The target is the bacterial protein ATPase P.

Target sequence: MLKFSIPFRENYDIEELVFDYNGTLATDGKMAEAVYRRLVALARELRVTVITADTYGTVKKELENTGIEVRIISRERGTLEKKEYVESLGRQKVIAFGNGANDALMLEAAAIGVVVMNPEGVSLEAMAKGDLMVASITDALDLIDRPGRLVAGLRR

Starting binder: MPNELTIPLPGAKVFEMSLRLPGGGVVRLEPATVDGETAVRVTRLDPSVPLTADDLKFIARVLAYEADDDDDAERARRLYERLAKAFLES

Structure prediction before any mutation:
Amino acid sequence: MLKFSIPFRENYDIEELVFDYNGTLATDGKMAEAVYRRLVALARELRVTVITADTYGTVKKELENTGIEVRIISRERGTLEKKEYVESLGRQKVIAFGNGANDALMLEAAAIGVVVMNPEGVSLEAMAKGDLMVASITDALDLIDRPGRLVAGLRR
Amino acid sequence: MPNELTIPLPGAKVFEMSLRLPGGGVVRLEPATVDGETAVRVTRLDPSVPLTADDLKFIARVLAYEADDDDDAERARRLYERLAKAFLES
């Protein structure tokens, strides 16, 4: 459980981290070993979900036995399904991470939406709906290890 | 180094958001107007942490995305040069 307060915004009691896979955790279909290790470490302390279409089942197999939940969504309704999943977890308990247009509703729904710059790019829709933008997935993961960075980035 | 800079960004859709920078600092981006044109106000939220060239490159890339779909690399380079002049050459 991750607890912190942001002056003039809210108190937070975060239990759930929800990550998009392609374009957020992965670049060109691959997640770096260092990112994988950090994600697994986070899953020991918070509930971690990777939300993806995973057409070939490769993400689910990659994360098997890690303690990370893989939530499968459809290609045609994925944007709405990501939002619905965040809502099902209790929006106020969730930090969501994404980069694409199909992440925008999820980012808006979460308590904190983090937009992750990725070599594959970032969508205007995600940028419009997120609360905080970071330069890389590594910087996004650092937010959780150092929640003072969330406070500094979002206080007024 | 100034704490705030307003940059004309004609044709852009500027979104209010915070950027956590690679060098450890943080800036706020806010919509603004300069001479009747769309602009962005960039505010350092922690002035004790200086902005680096890498920070300004990241800011420039974000602003290029907000400005238009055209040649983002060239726009980002021009925005970086303006940011560097304002923040690094103070």
């Amino acid at each position: 459980m991750l607890k912190f307060s942001i002056p003039f915004r809210e108190n937070y009691d975060i239990e759930e981290l929800v990550f998009d896979y392609n374009g957020t955790l992965a670049t060109d279909g691959k997640m770096a070993e260092a990112v994988y290790r950090r994600l697994v470490a986070l899953a020991r302390e918070l509930r971690v979900t990777v939300i993806t279409a995973d057409t070939y089942g490769t993400v689910k197999k990659e994360l098997e036995n890690t303690g990370i939940e893989v939530r499968i969504i459809s290609r045609e309704r994925g944007t709405l399904e990501k939002k619905e999943y965040v809502e099902s977890l209790g929006r106020q308990k969730v930090i969501a991470f994404g980069n694409g247009a199909n992440d925008a509703l999820m980012l808006e729904a979460a308590a904190i939406g983090v937009v992750v710059m990725n070599p594959e790019g970032v969508s205007l829709e995600a940028m419009a709906k997120g609360d905080l933008m970071v330069a890389s997935i590594t910087d996004a993961l650092d937010l959780i290890d150092r929640p003072g960075r969330l406070v500094a980035g979002l206080r007024r | 180094m100034p704490n705030e800079l307003t940059i004309p960004l004609p044709g852009a859709k500027v979104f209010e958001m915070s950027l956590r920078l690679p060098g450890g600092g943080v800036v706020r981006l806010e919509p603004a107007t300069v001479d009747g044109e769309t602009a962005v106000r960039v505010t350092r939220l922690d002035p004790s942490v200086p902005l680096t060239a890498d920070d300004l490159k990241f800011i420039a890339r974000v602003l290029a995305y907000e400005a238009d779909d055209d040649d983002d690399a060239e726009r980002a380079r021009r925005l970086y040069e303006r940011l560097a002049k304002a923040f690094l050459e103070s």

Nothing here has been measured: every structure and every effect on binding comes from a model's predictions.

Would the binder's S18M variant hold the target more weakly than the starting design, our first reference, or more strongly?

Prediction: More weakly, most likely. S18 sits in the binder's second strand, where it pairs backbone to backbone with target M133 and hydrogen bonds to the backbone of target G153. Methionine has no hydroxyl to offer G153, which may matter, but the variant cannot be placed reliably enough to tell.

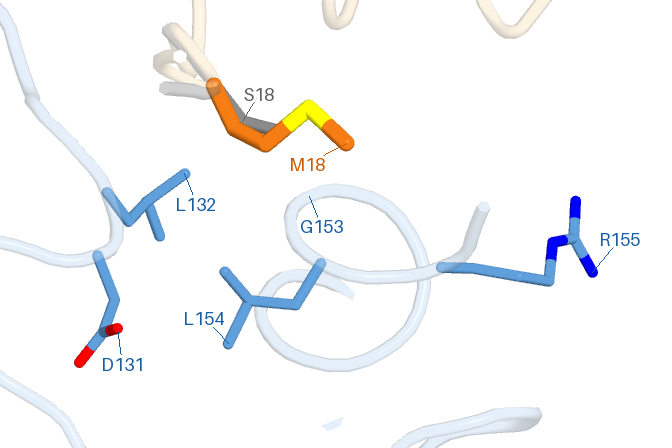
S18M near target D131, L132 and G153, with the old side chain in gray, the new one in orange and target residues in blue. The close-ups each come from a single predicted structure, whose polar contacts are dashed; some don't hold up in repeat predictions, and the text doesn't count them.

Is it true that F15W and R28L together would leave binding unaffected?

Prediction: No, binding would drop. The binder's loop residue F15 rests on target M127 and A128, while R28, in the third strand, only grazes target D131 and G153. Tryptophan may be too bulky here, though with two mutations and an uncertain complex, the cause stays open.

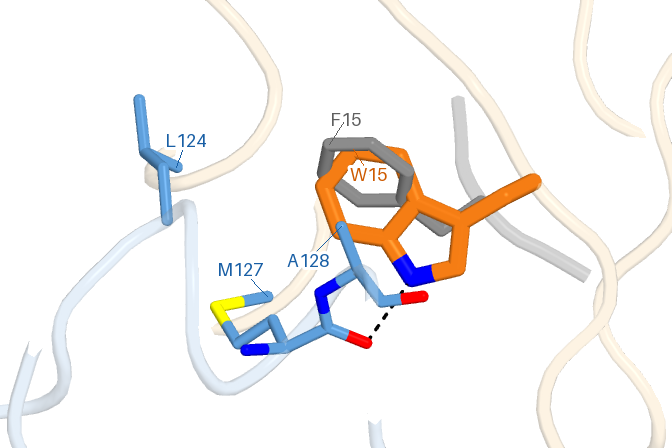
F15W beside target L124, M127 and A128.

Is the interaction likely to be reinforced by E66M?

Prediction: Yes, greatly. Position 66, in the binder's first helix, lies against target M127 both before and after. Replacing a charged carboxylate with a flexible, nonpolar side chain plausibly suits that greasy neighbor. Elsewhere, binder R61 gains a hydrogen bond to the backbone of target N118 and binder V26 reaches target A152, while binder R20 loses its bond to target R149. E66M joins the reference.

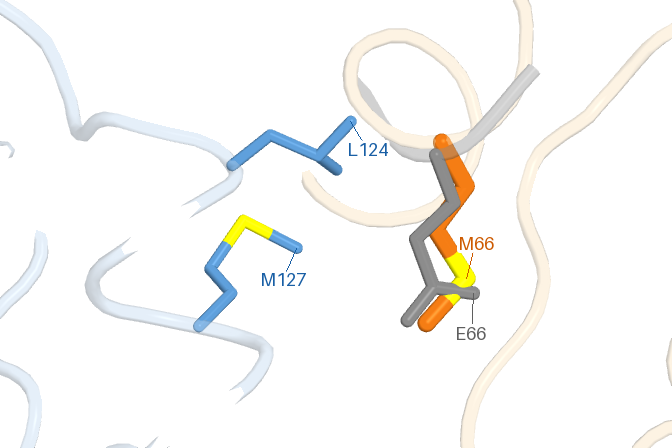
E66M beside target L124 and M127.

Would the binder do better or worse after F15R and L19F?

Prediction: Much worse, apparently. R15 abandons the phenylalanine's patch of target L124, M127 and A128 for a salt bridge with D131 and hydrogen bonds to the K129 and G130 backbone. In the second strand, F19 touches target M133 as leucine did, but the whole binder shifts. The new polar contacts seem a poor trade for nonpolar packing, though either mutation could be responsible.

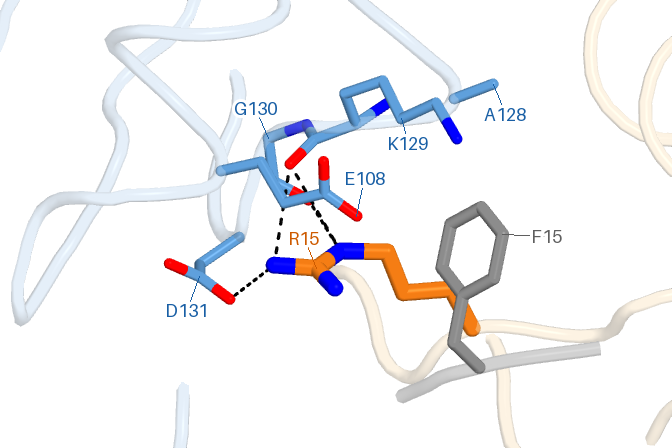
F15R near target A128, K129, G130 and D131, with the old binder laid onto the new pose.

Is the variant with M17F and P22G worth synthesizing if the goal is tighter binding?

Prediction: No, it probably binds far worse. In the second strand, F17 keeps methionine's partners, target M127 and M133, but binder M66 loses touch with M127. In the loop after that strand, glycine gives up proline's contact with target A135. A rigid ring may crowd position 17, or glycine may loosen the loop.

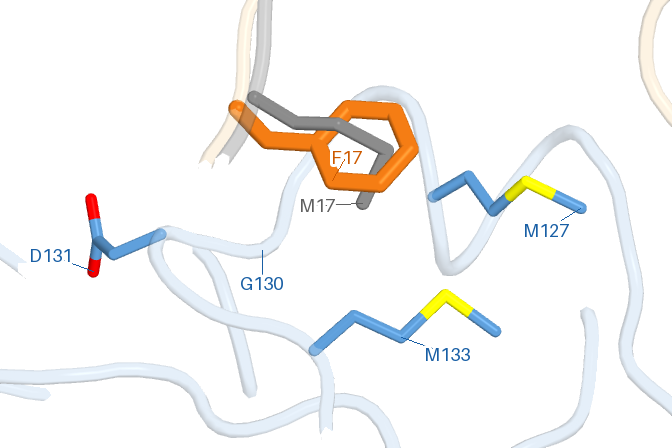
M17F among target M127, G130, D131 and M133.

With M66 now in place, would S18M bind more weakly than the reference, or more strongly?

Prediction: More weakly, most likely. The backbone pairing with target M133 survives, but the hydrogen bond to G153 goes and M18 finds no replacement. Binder V26 and M66 also slip away from target A152 and M127, suggesting a slightly disturbed fit.

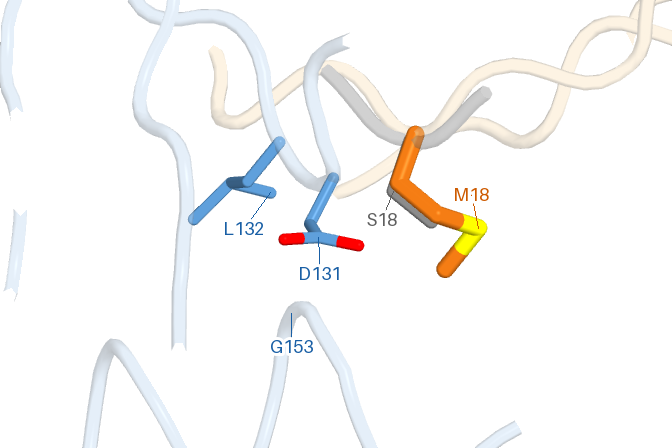
S18M beside target D131, L132 and G153.

Would Y65G leave binding untouched?

Prediction: No, binding would fall sharply. From the binder's first helix, Y65 covers target M117, G121, V122 and M127, whereas glycine merely brushes L124 and M127. Nearby, binder M66 and D69 lose their contacts too. Removing the ring probably uncovers a nonpolar surface, and glycine may also weaken the helix.

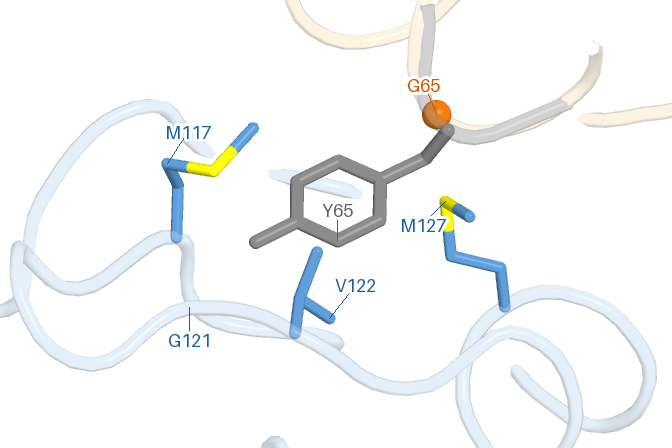
Y65G facing target M117, G121, V122 and M127.

Is the interaction likely to be strengthened by S18M together with D46S?

Prediction: Yes, likely strengthened. M18 again loses the bond to target G153 and keeps the pairing with M133, but now it also leans on L132. Since S18M alone is predicted to hurt this same reference, D46S appears to make the difference. Contacts do not explain how, as neither residue at that binder loop position steadily touches the target. Both mutations enter the reference.

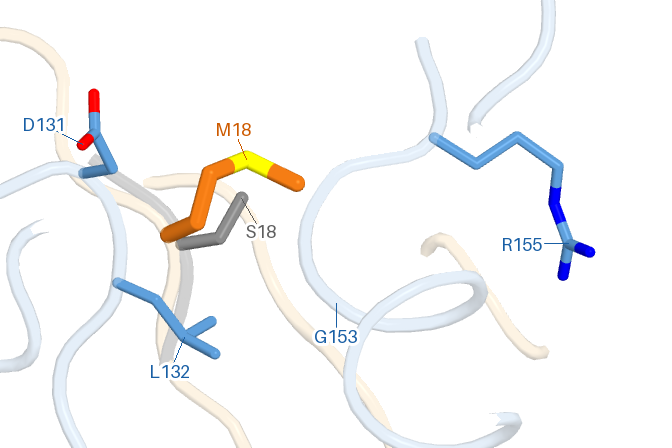
S18M near target D131, L132, G153 and R155.

Would binding be better or worse after L19P and Y65S?

Prediction: Far worse, and no dependable complex emerges. In the reference, binder L19 lies against target M133 and binder Y65 spans the patch around target M117 and V122. Proline lacks a backbone NH and tends to distort strands, while serine is too small to replace a ring, so both may contribute.

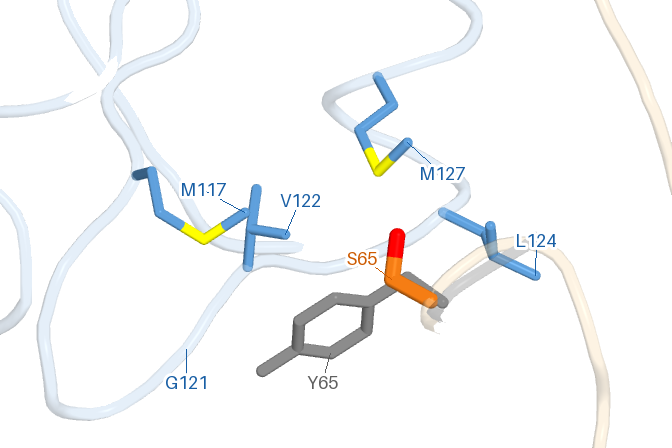
Y65S near target M117, V122 and M127, with the variant laid onto the earlier design's pose.

Is P22K worth making for a tighter binder?

Prediction: No, it probably binds much worse. The binder loop exchanges proline's packing on target A135 for a salt bridge with D139. That sounds attractive, but exposed salt bridges often add little, and proline may be holding the loop in shape. The poor result for the variant carrying P22G fits this reading.

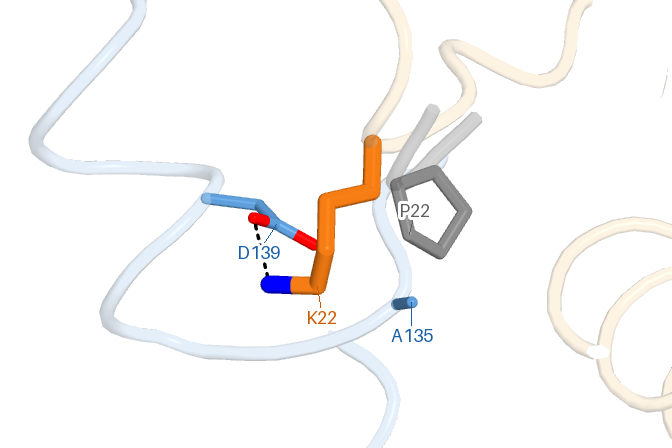
P22K beside target A135 and D139.

Would Y65S paired with D71G bind more weakly than the reference, or more strongly?

Prediction: More weakly, most likely. S65 keeps target M127 but no longer reaches M117, G121 or V122. Binder loop position 71 has no lasting target contact either way. The missing ring is the natural suspect, although an indirect effect of D71G cannot be excluded.

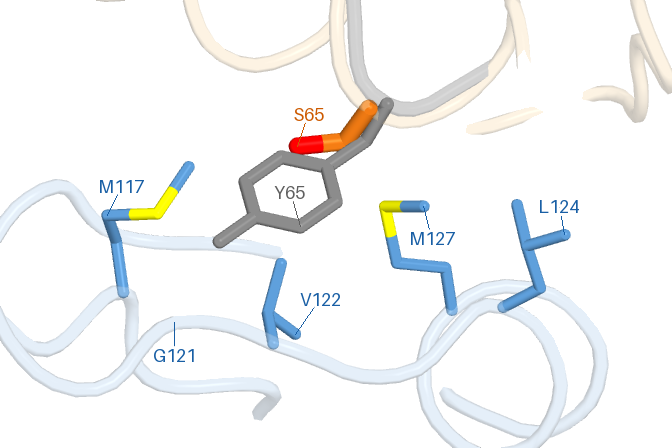
Y65S facing target M117, G121, V122 and M127.

Is it true that L19R would make no difference to binding?

Prediction: No, binding would drop steeply. Binder L19 meets target M133 right beside the backbone pairing between the chains. With arginine, the model finds no convincing arrangement, perhaps because a long, charged side chain is costly to bury there.

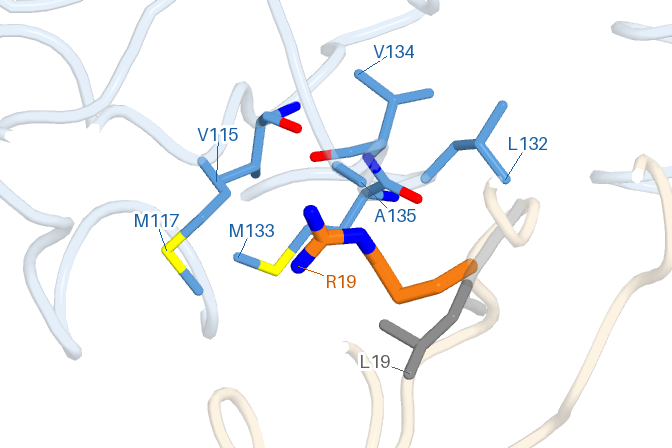
L19R near target V115, M117 and M133, with the variant laid onto the earlier design's pose.

Is the interaction likely to be reinforced by L19F on its own?

Prediction: No, likely badly undermined. Leucine's contact with target M133 gives way to a complex too uncertain to interpret. Phenylalanine is nonpolar too, so position 19 seems to depend on size and shape as well as greasiness. This mutation may also account for some of the predicted loss in the earlier round with F15R.

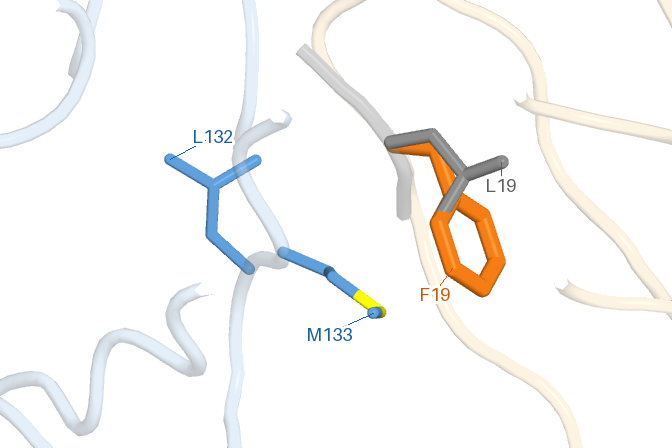
L19F beside target L132 and M133.

Would the binder fare better or worse after M17R and M66Y?

Prediction: Much worse, apparently. R17 still touches target M127 and M133 and adds hydrogen bonds to the backbone of M127, G130 and D131. Y66, however, hardly reaches M127, where methionine packed, and binder D69 ends up near the like charge of target E125. The added bonds seem unable to offset a buried charge, lost packing or both.

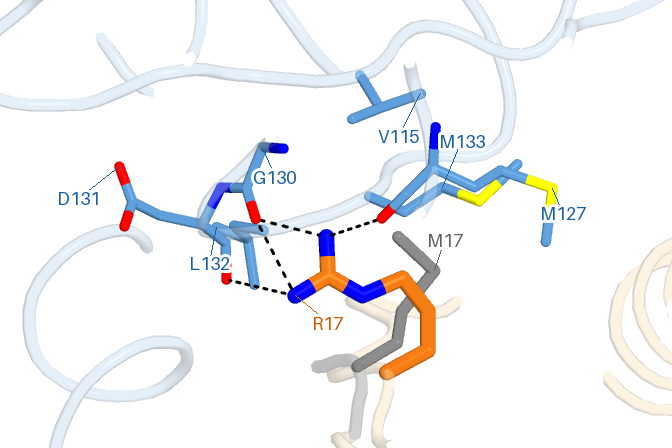
M17R among target M127, G130, D131 and M133.

Is the variant with M17L and R20F worth synthesizing for tighter binding?

Prediction: Yes, likely worth it. L17 keeps target M127 and M133 and adds L132. Further along the strand, R20 had sat close to another positive charge, target R149. F20 removes that repulsion and settles among target L132, L143, R149, L150, G153 and L154, still pairing with the M133 backbone. The backbones of binder L21, G24 and G25 also gain hydrogen bonds to R149.

Filling this mostly nonpolar pocket is an appealing explanation, but neither mutation is tried alone. Both are carried into the reference.

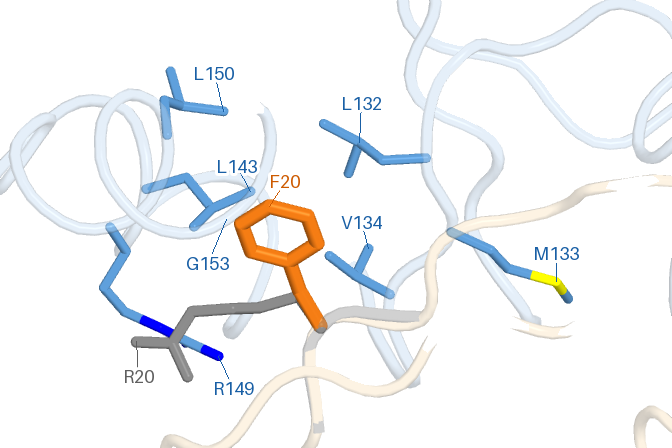
R20F among target L132, L143, R149, L150 and G153.

Would G24N with Y65K bind more weakly than the reference, or more strongly?

Prediction: Probably neither; roughly equal. In the binder's third strand, N24 hydrogen bonds to target R149, as glycine's backbone did, and also packs against it. K65 leaves target M117 and G121 but lies along L124 and M127 and bonds to the V122 backbone, while binder R61 loses its bond to target N118. Lysine's long carbon chain may partly stand in for the ring, or the mutations may offset each other. The reference stays.

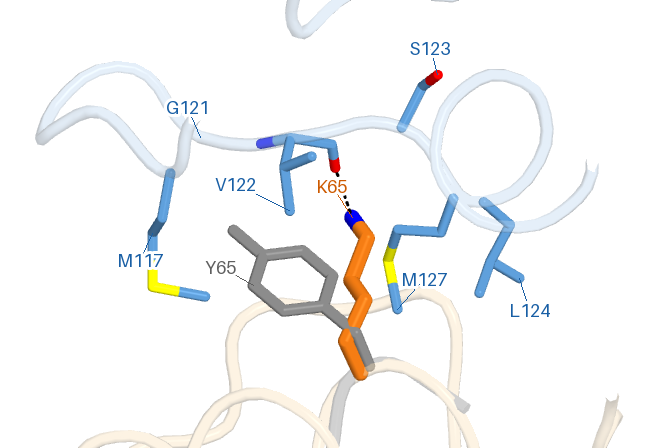
Y65K near target M117, V122, L124 and M127.

Would binding be unaffected by L19S and V62M?

Prediction: No, it would fall a long way. S19 scarcely reaches target M133, while M62, in the first helix, extends valine's contact with M133 to M127. Binder L21, G24 and G25 lose their bonds to target R149, and binder R28 nears the like-charged target R156. Given the other results at position 19, losing leucine is a plausible cause, but V62M may share the blame.

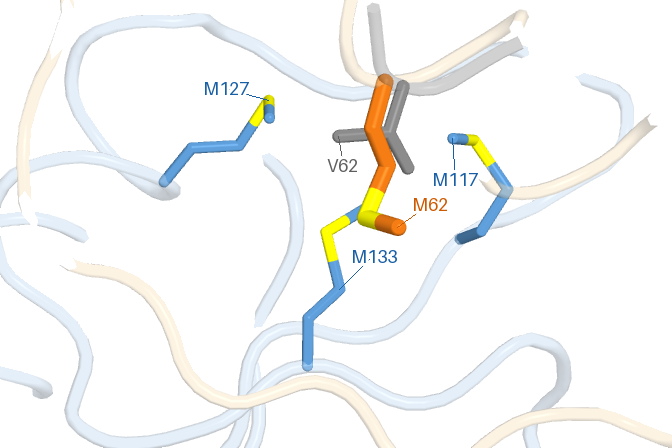
V62M beside target M117, M127 and M133.

Is the interaction likely to be reinforced by F58M and D69F?

Prediction: No, likely undermined. In the first helix, M58 touches the same target residues as phenylalanine: M117, M133, V134 and A135. In the following loop, F69 loses aspartate's contact with target L124, and binder Y65 also lets go of target M117. Methionine may fill the space less snugly than a ring, though the two effects cannot be separated.

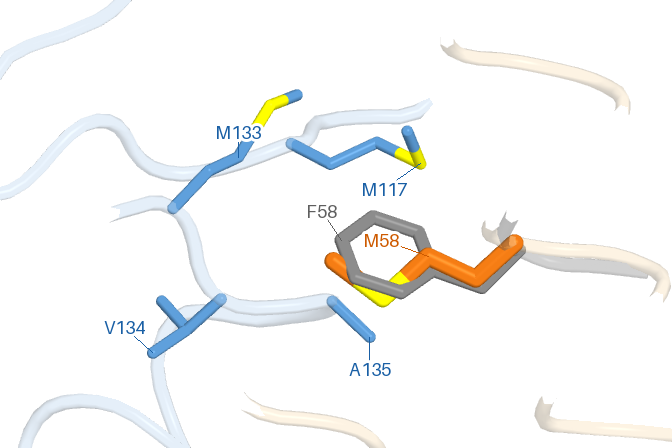
F58M facing target M117, M133, V134 and A135.

The best design overall carries M17L, S18M, R20F, D46S and E66M. It has a confidently modelled interface and is predicted to bind far better than the start.

Final binder: MPNELTIPLPGAKVFELMLFLPGGGVVRLEPATVDGETAVRVTRLSPSVPLTADDLKFIARVLAYMADDDDDAERARRLYERLAKAFLES

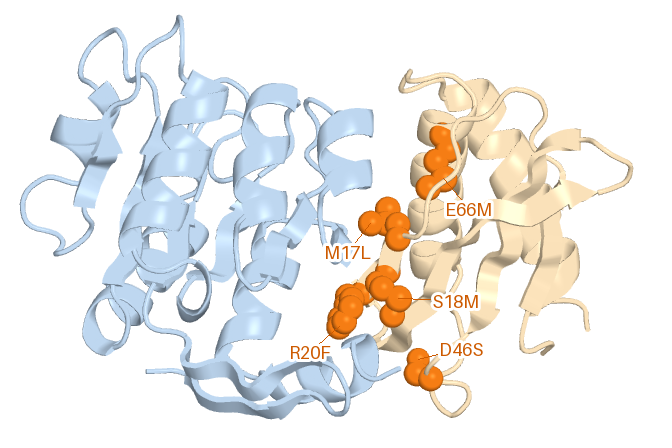
The final complex, with the target in pale blue, the binder in pale orange and side chains that differ from the start as orange spheres.

For this target, the predictions favor a strand that pairs with the M133 backbone through binder positions 18 and 20, surrounded by well-fitted nonpolar side chains. In that strand they favor leucine at 19 and, as a pair, leucine at 17 and phenylalanine at 20, the ring filling the pocket by target L143, L150 and L154. M18 is favored only alongside S46. At either end, F15 and P22 are worth keeping.

In the binder's helix, the predictions favor F58 and V62 over target M133, a long or aromatic side chain at 65, and above all methionine in place of glutamate at 66, against target M127. They argue against changing the size or polarity of L19, shrinking Y65, or trading nonpolar packing for charge: the variants that gain a salt bridge at 15 or 22 are both predicted to bind far worse.